Interviewer: What surface of the target does the binder cover?

Designer: Mostly a helical face, with a greasy, aromatic patch of methionine, phenylalanine and tryptophan among charged and polar residues. Glycine-rich and proline-containing loops border it. The target is the regulatory protein zeste from Rhipicephalinae, a group of ticks, and the chain shown may be only one domain.

Interviewer: The binder is a nanobody, numbered sequentially along the chain shown. Here are the two starting sequences.

Target: MEKKKINFSEEERAVLLDLLSRHRSVVENKRTDAASASRKRDSWKKIEDEFNSRHNVTPRKWTQLKKCWENMKDKWRRRNAEDMRERFATGGGTPPSSEMTDELQRVGDIASHMAVRLPNP
Starting binder: QVQLQESGGGLVQPGGSLRLSCAASGSLFSFNIMGWYRQAPGKQRELVAAINQAGDTMYADSVKGRFTISRDNAKNTVYLQMNSLKPEDTAVYYCTAFSLPRRRIYWGQGTQVTVSS

A model of the two together, with the target as the first chain:
């Protein structure tokens, strides 16, 4: 079976982040017991149904949505590592303002289990 | 306003342990980097340890293997477990937190750690 490679659009990633924010207590739970695994699968299936019900998305399987989330987390982890090195490497100036996008900040809020993201000033 | 409050400092014998805590209040967001600096009398303030949201850590060479930094993002709190304390660890320890979206560095008031016989 030939697999189609489709990049997620900015809008699709925003939809996914909205859904993940509502399910983060389950999908980002570190527990591995059978009950937790079942709840995670149920949450991903619900995310799939809700994602595919939205306008302006390409229908996706929950496994593709999970892979997209993992890729966003990887990008967020890499940016965190870069920020750490830049912040403490030298007595240099202000970090570049564009390196932590609103999208990556949302990824961090979900992955780090923050309760609510504050509005931008 | 965001405020950082350190706790857990004090007097301890050489070889002893202390656990510092720093809670951030007035914020409902996670900080990109949290950490600890220290300043001994007559010396410049120096980095002790730092930790980012992803859990990556950085330590001063002088404390590697003895100090462990950790954080609880849900509580906006950073910890420093200090083991095998030496007299040269005596200093005021300052909590720090960095918010990239706000481009702000926040500092606590400091807590005294004294390692003495």

Designer: Everything we say about binding here is inferred by computation; none of it has been observed in an experiment. In the starting model, the binder's Ile33, Ala50 and Met58 cover the target's Met84 and Phe88. Its Asn52 hydrogen-bonds to the backbone of the target's Asn80, and its Gln53 to the target's Trp76.

Interviewer: The first round puts a small polar residue in CDR1. Is I33S a gain-of-affinity substitution?

Designer: No, for I33S the predicted affinity is about unchanged, so the working design stays as it is. Ile33 packs against the target's Met84, Arg87 and Phe88, while Ser33 keeps only Phe88. Binder Tyr37 gains hydrogen bonds to the backbone of Gly91 and Gly92, which may offset the lost greasy contact.

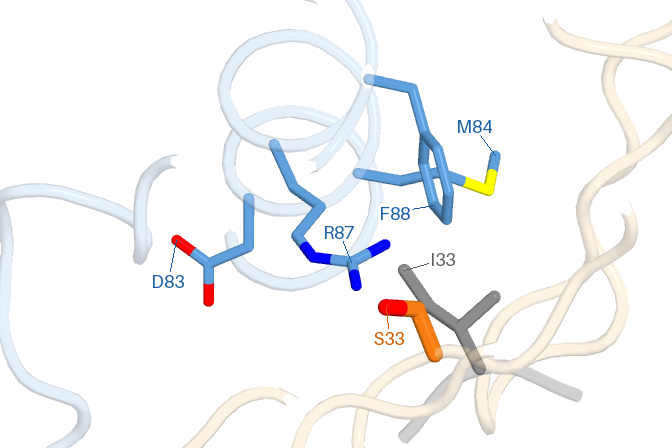
Close-up of I33S, with the old side chain in gray, the new one in orange and the target's Asp83, Met84, Arg87 and Phe88 in blue. The close-ups each come from a single predicted structure, whose polar contacts are dashed; the discussion ignores those that don't recur across predictions.

Interviewer: Next is another CDR1 position. What is the expected affinity change for S30R?

Designer: An increase for S30R, by prediction, and the edit is carried forward. Ser30 only packs against the target's Met114. Arg30 instead forms a salt bridge with the target's Asp109 and a hydrogen bond with Gln105. The likely reason is charge: a positive side chain now meets a negative one.

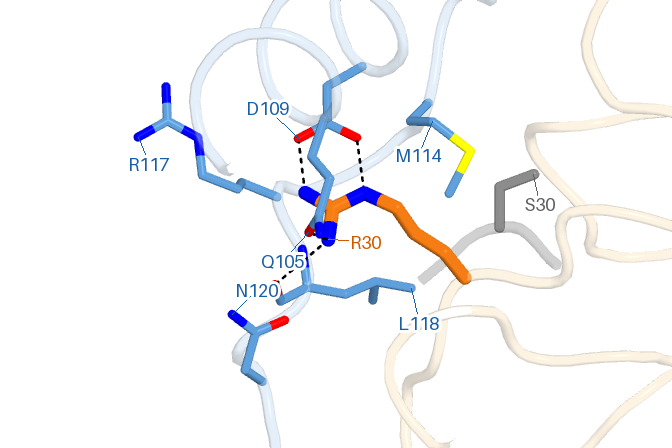
Close-up of S30R, with the old binder laid onto the new pose, near the target's Gln105, Asp109 and Met114.

Interviewer: This round swaps an amide for an acid, still in CDR1. Does binding survive N32D intact?

Designer: No, N32D is predicted to weaken it greatly, and the edit is dropped. Asn32 makes only glancing contact with the target's Asn80 and Met100. With Asp32, the model finds no placement it can trust. The edit adds a negative charge, but the old contacts are too slight to explain so large a loss.

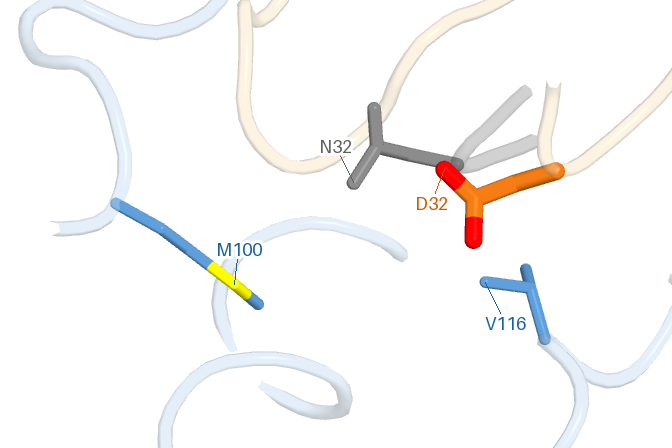
Close-up of N32D, with the target's Met100 and Val116.

Interviewer: Now four edits arrive together: L28M in CDR1, and Q53V, D56L and M58W in CDR2. Is the set a gain-of-affinity change?

Designer: No, L28M, Q53V, D56L and M58W together are predicted to reduce affinity greatly, and the working design stands. Before the edits, Leu28 packs on the target's Leu118, Gln53 on Trp76, and Met58 on Met84 and Phe88, while Asp56 grazes the helix around Asn80. Afterwards no reliable pose remains. Two polar residues have become greasy, which may hurt, but the round can't assign blame to any one edit.

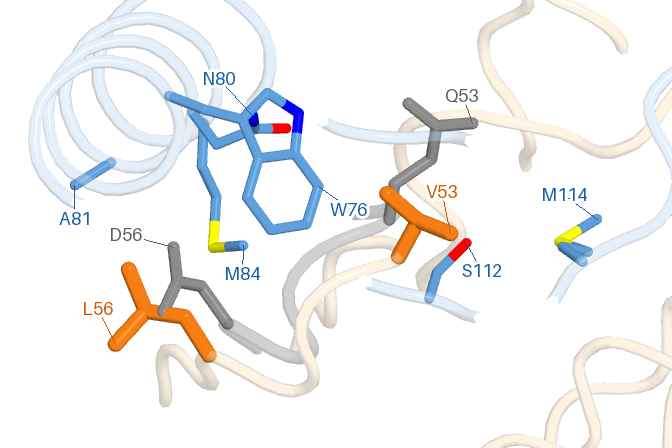
Close-up of Q53V and D56L, with the target's Trp76, Asn80, Ala81 and Met84.

Interviewer: Another group of four: I33Y in CDR1, T57H in CDR2, and L100H and I105L in CDR3. What is the expected affinity change?

Designer: A decrease for I33Y, T57H, L100H and I105L as a set, so the model's verdict leaves the working design alone. The binder shifts on the target. Ile33's packing on Met84, Arg87 and Phe88 shrinks to light touches from Tyr33. His100 still packs on Met100 and gains a hydrogen bond to Asp83, while positions 57 and 105 make only slight contact before and after. The bulkier Tyr33 may fit poorly, though the edits can't be separated.

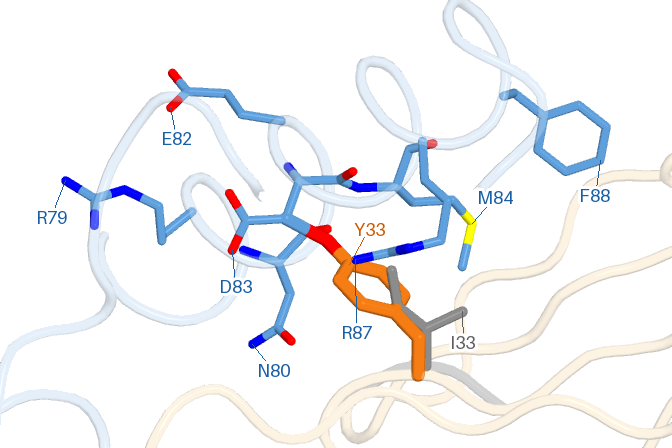
Close-up of I33Y, with the target's Asp83, Met84, Arg87 and Phe88.

Interviewer: A single edit in CDR2 now. Does binding survive N52T intact?

Designer: No, N52T is predicted to weaken it, and Asn52 stays. Both side chains pack on the target's Asn80 and Met84, but only Asn52 hydrogen-bonds to the backbone of Asn80. Losing that bond is the likeliest cost. Nearby, Ile33 also leaves Arg87 and Ala54 leaves Asn80, despite some new contacts elsewhere.

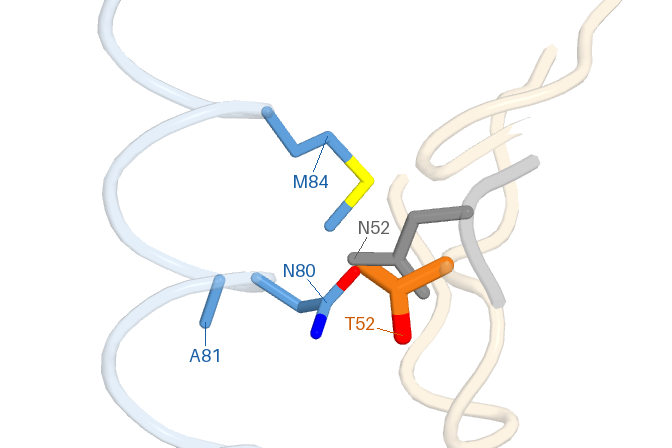
Close-up of N52T, with the target's Asn80, Ala81 and Met84.

Interviewer: The next round combines L28Y in CDR1, N52F and D56I in CDR2, and L100Y in CDR3. Is this a gain-of-affinity set?

Designer: No, L28Y, N52F, D56I and L100Y together are predicted to cut affinity sharply, and none is kept. Leu28 packs on the target's Leu118 and Leu100 on Met100; Asn52 holds the backbone of Asn80, with Asp56 close by. The edited set gives no dependable pose. Phe52 can't make Asn52's side-chain hydrogen bond, which may contribute, but the four effects remain tangled.

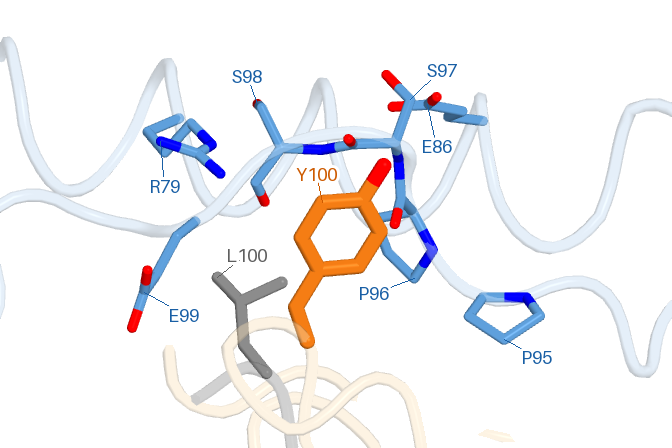
Close-up of L100Y, with the variant laid onto the earlier design's pose, near the target's Pro95, Pro96 and Glu99.

Interviewer: Back to position 30, where the working design has arginine. What is the expected affinity change for R30N?

Designer: A decrease for R30N, according to the prediction, so Arg30 stays. Arg30 pairs with the target's Asp109 and hydrogen-bonds to Gln105, whereas Asn30 makes no steady contact. Asparagine is polar but uncharged, so it can't replace the salt bridge. Ile33 also loses Phe88, while Ala50 gains Met84.

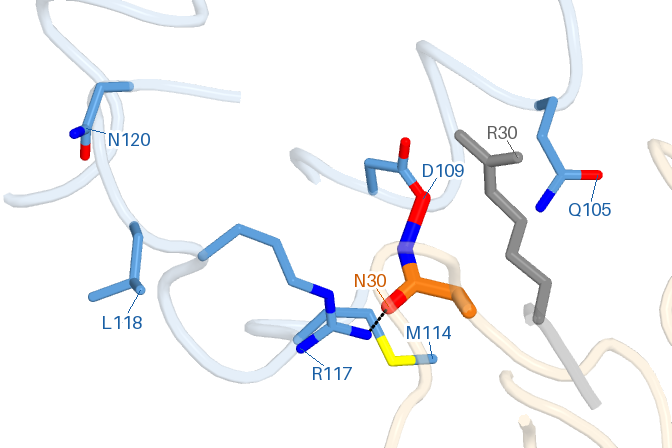
Close-up of R30N, with the target's Gln105, Asp109 and Met114.

Interviewer: Now a charge is removed in CDR3. Does binding survive R102Q intact?

Designer: Yes, R102Q leaves predicted binding about level, though without a gain it isn't carried forward. Neither Arg102 nor Gln102 holds steady contact with the target, which probably explains the small effect. Elsewhere, Arg30 gains packing on Met114, and Arg103 a hydrogen bond to the backbone of Pro96.

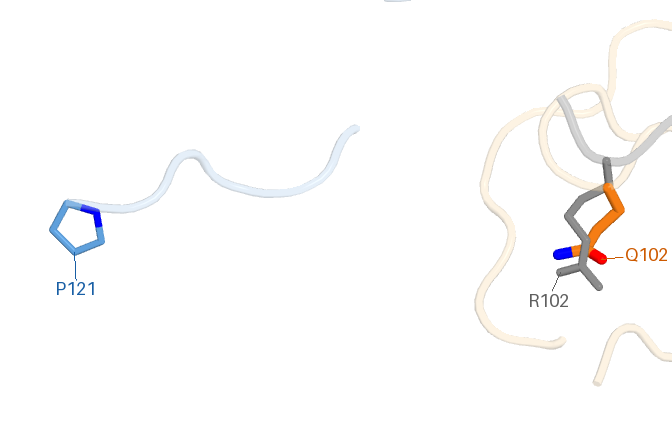
Close-up of R102Q, with the target's Pro121.

Interviewer: Position 30 again, this time with an aromatic ring. Is R30Y a gain-of-affinity substitution?

Designer: No, R30Y is predicted to reduce affinity, and arginine is retained. Tyr30 packs on the target's Asp109 and Met114, but the salt bridge and the Gln105 hydrogen bond are gone. Even with new hydrogen bonds from Tyr37 to the backbone of Gly91 and Gly92, the ranking falls. As with asparagine, the missing positive charge is the simplest explanation.

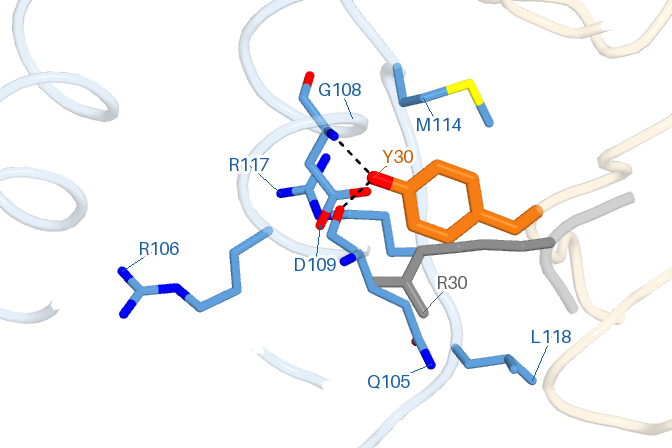
Close-up of R30Y, with the target's Gln105, Asp109 and Met114.

Interviewer: The same position is then given a rigid residue. What is the expected affinity change for R30P?

Designer: A large decrease for R30P, as modelled, so the working design is unchanged. Pro30 packs only on the target's Met114, giving up both Asp109 and Gln105. Ile33 loses Phe88 and Ala54 loses Asn80. The lost charge again fits, but the contacts don't settle why proline fares worse than asparagine or tyrosine.

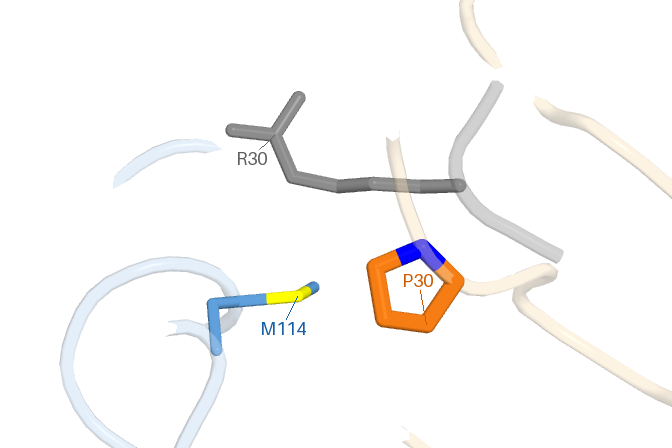
Close-up of R30P, with the old binder laid onto the new pose, near the target's Met114.

Interviewer: This round replaces a proline in CDR3. Does binding survive P101V intact?

Designer: No, P101V is predicted to weaken it, and Pro101 remains. Pro101 brushes the target's Gln105; Val101 brushes Gln105 and Pro119. The larger changes are elsewhere: Ile33 trades Phe88 for Asp83, and Ala54 leaves Asn80, while Arg30 gains a hydrogen bond to Ser112. Losing proline's rigidity may disturb the loop.

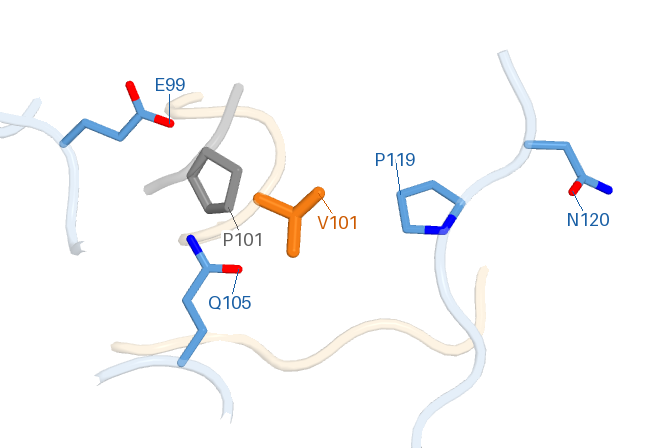
Close-up of P101V, with the target's Glu99, Gln105 and Pro119.

Interviewer: Next, a lysine replaces a greasy CDR2 residue. Is M58K a gain-of-affinity substitution?

Designer: No, M58K is predicted to reduce affinity greatly, and Met58 stays. Met58 packs against the target's Met84 and Phe88, while the lysine variant has no pose the model trusts. A charged side chain is probably a poor match for that greasy pair.

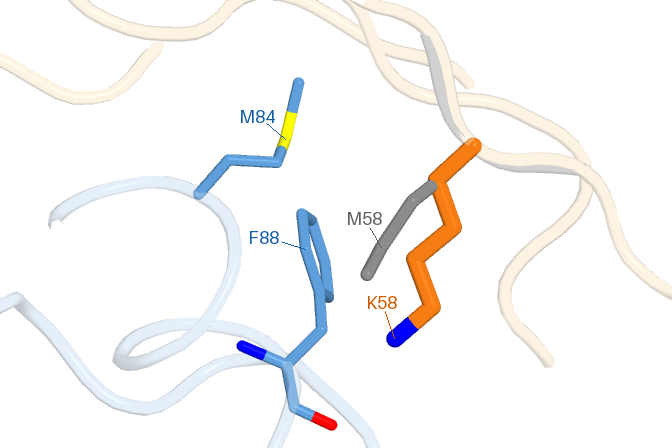
Close-up of M58K, with the variant laid onto the earlier design's pose, near the target's Met84 and Phe88.

Interviewer: Now an aromatic residue in CDR3 becomes an acid. What is the expected affinity change for F98E?

Designer: An increase for F98E, again by prediction, and Glu98 joins the working design. Phe98 packs on the target's Arg87; Glu98 forms a salt bridge with it. That opposite charge plausibly outweighs having the target's acidic Asp83 nearby. Ile33 and Ala50 both give up Phe88, picking up Asp83 and Met84 respectively.

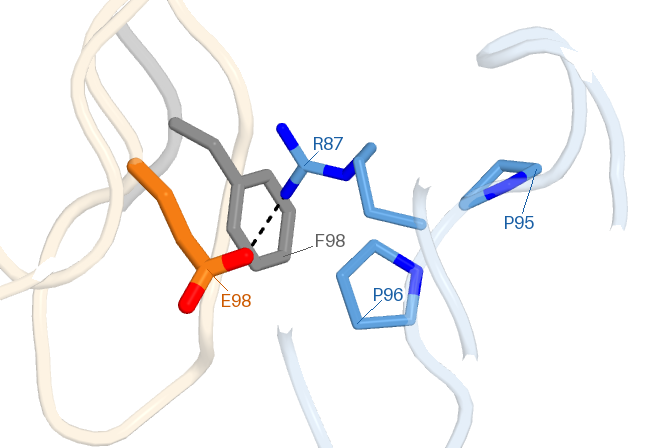
Close-up of F98E, with the target's Arg87, Pro95 and Pro96.

Interviewer: A small CDR2 residue is enlarged in this round. Does binding survive A54I intact?

Designer: No, A54I is predicted to weaken it, so alanine stays. Ala54 packs on the target's Trp76, and Ile54 reaches Arg77 and Asn80 as well. Yet Arg30 loses its hydrogen bond to Gln105, Gln53 loses its own to Trp76, and Leu100 leaves Gln105. The added bulk may gain local contact at its neighbors' expense.

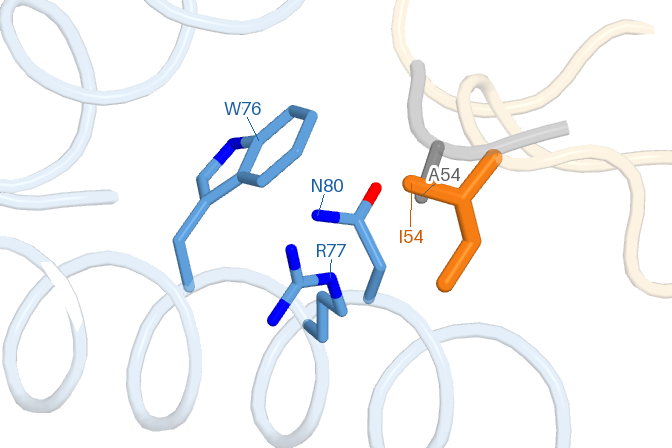
Close-up of A54I, with the target's Trp76, Arg77 and Asn80.

Interviewer: Four edits together now: L28S in CDR1, and S99D, R102T and R103Y in CDR3. Is this a gain-of-affinity set?

Designer: Yes, L28S, S99D, R102T and R103Y together are predicted to improve affinity, and all four are carried forward. Arg103 forms a salt bridge with the target's Asp83 but sits near the like-charged Arg79. Tyr103 instead packs on Pro96 and Glu99 and hydrogen-bonds to the backbone of Met100. Ser28 gains packing on Arg117, Asp99 makes no steady contact, and Thr102 loses a slight touch on Glu99. Ile33 and Ala50 regain Phe88. Tyr103's new contacts may help, but no single edit can take the credit.

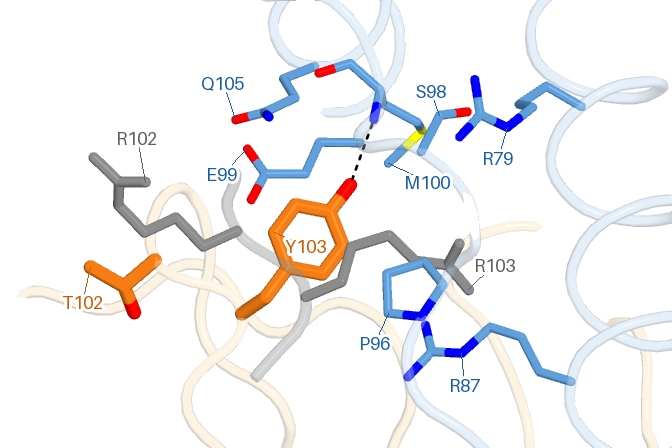
Close-up of R103Y and R102T, with the target's Pro96, Glu99 and Met100.

Interviewer: Position 101 returns, with a larger greasy residue. What is the expected affinity change for P101L?

Designer: A decrease for P101L, in the model's estimate, so Pro101 is kept. Pro101 lightly touches the target's Glu99 and Gln105; Leu101 touches only Gln105. Ile33 loses Phe88, Asn52 loses packing on Asn80, and Leu100 leaves Gln105. As with valine, the loss of proline's rigidity is a plausible cause.

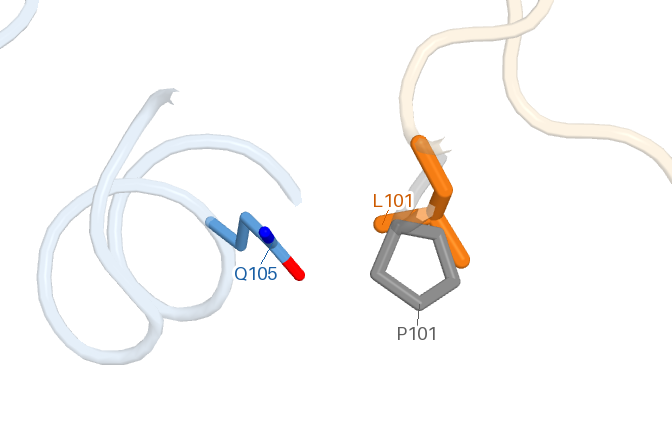
Close-up of P101L, with the target's Gln105.

Interviewer: Which design stands at the end?

Designer: The one carrying S30R, F98E, L28S, S99D, R102T and R103Y. It is predicted to bind far better than the starting design, with a confidently modelled interface.

Final binder: QVQLQESGGGLVQPGGSLRLSCAASGSSFRFNIMGWYRQAPGKQRELVAAINQAGDTMYADSVKGRFTISRDNAKNTVYLQMNSLKPEDTAVYYCTAEDLPTYRIYWGQGTQVTVSS

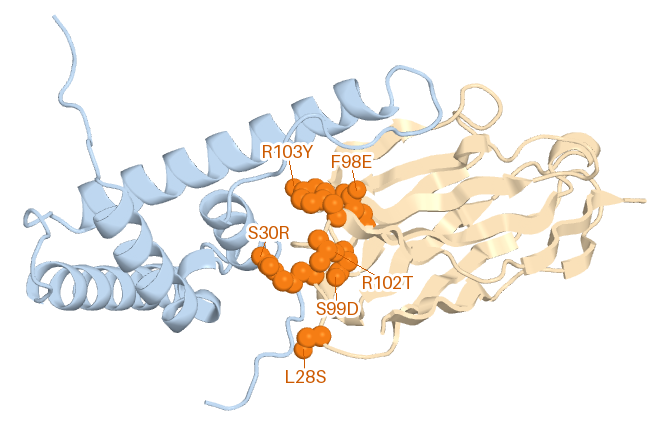
The whole final complex, with the target in pale blue, the binder in pale orange and the side chains that differ from the start as orange spheres.

Interviewer: So what does this target want from a binder?

Designer: The predictions favor matching charge at two points. Position 30 wants arginine for the target's Asp109; serine, asparagine, tyrosine and proline all rank lower. Position 98 favors glutamate over phenylalanine, opposite Arg87.

Between those points, the greasy patch wants a greasy partner. Met58 suits Met84 and Phe88, and lysine there is best avoided. Ile33 covers the same patch, but serine ranks about equally, so that position looks more forgiving; tyrosine was tried only within a losing group.

Asn52 is worth keeping for its hydrogen bond to the backbone of Asn80, which threonine doesn't make. Position 54 favors small alanine over isoleucine, and position 101 favors proline over valine or leucine. Asn32 should not become aspartate, though the contacts don't show why.

Tyrosine at 103 looks promising beside Pro96, Glu99 and Met100, but it arrived with L28S, S99D and R102T, so its own share is unknown. The broader caution is that a new contact isn't automatically a gain: it can cost the binder contacts elsewhere.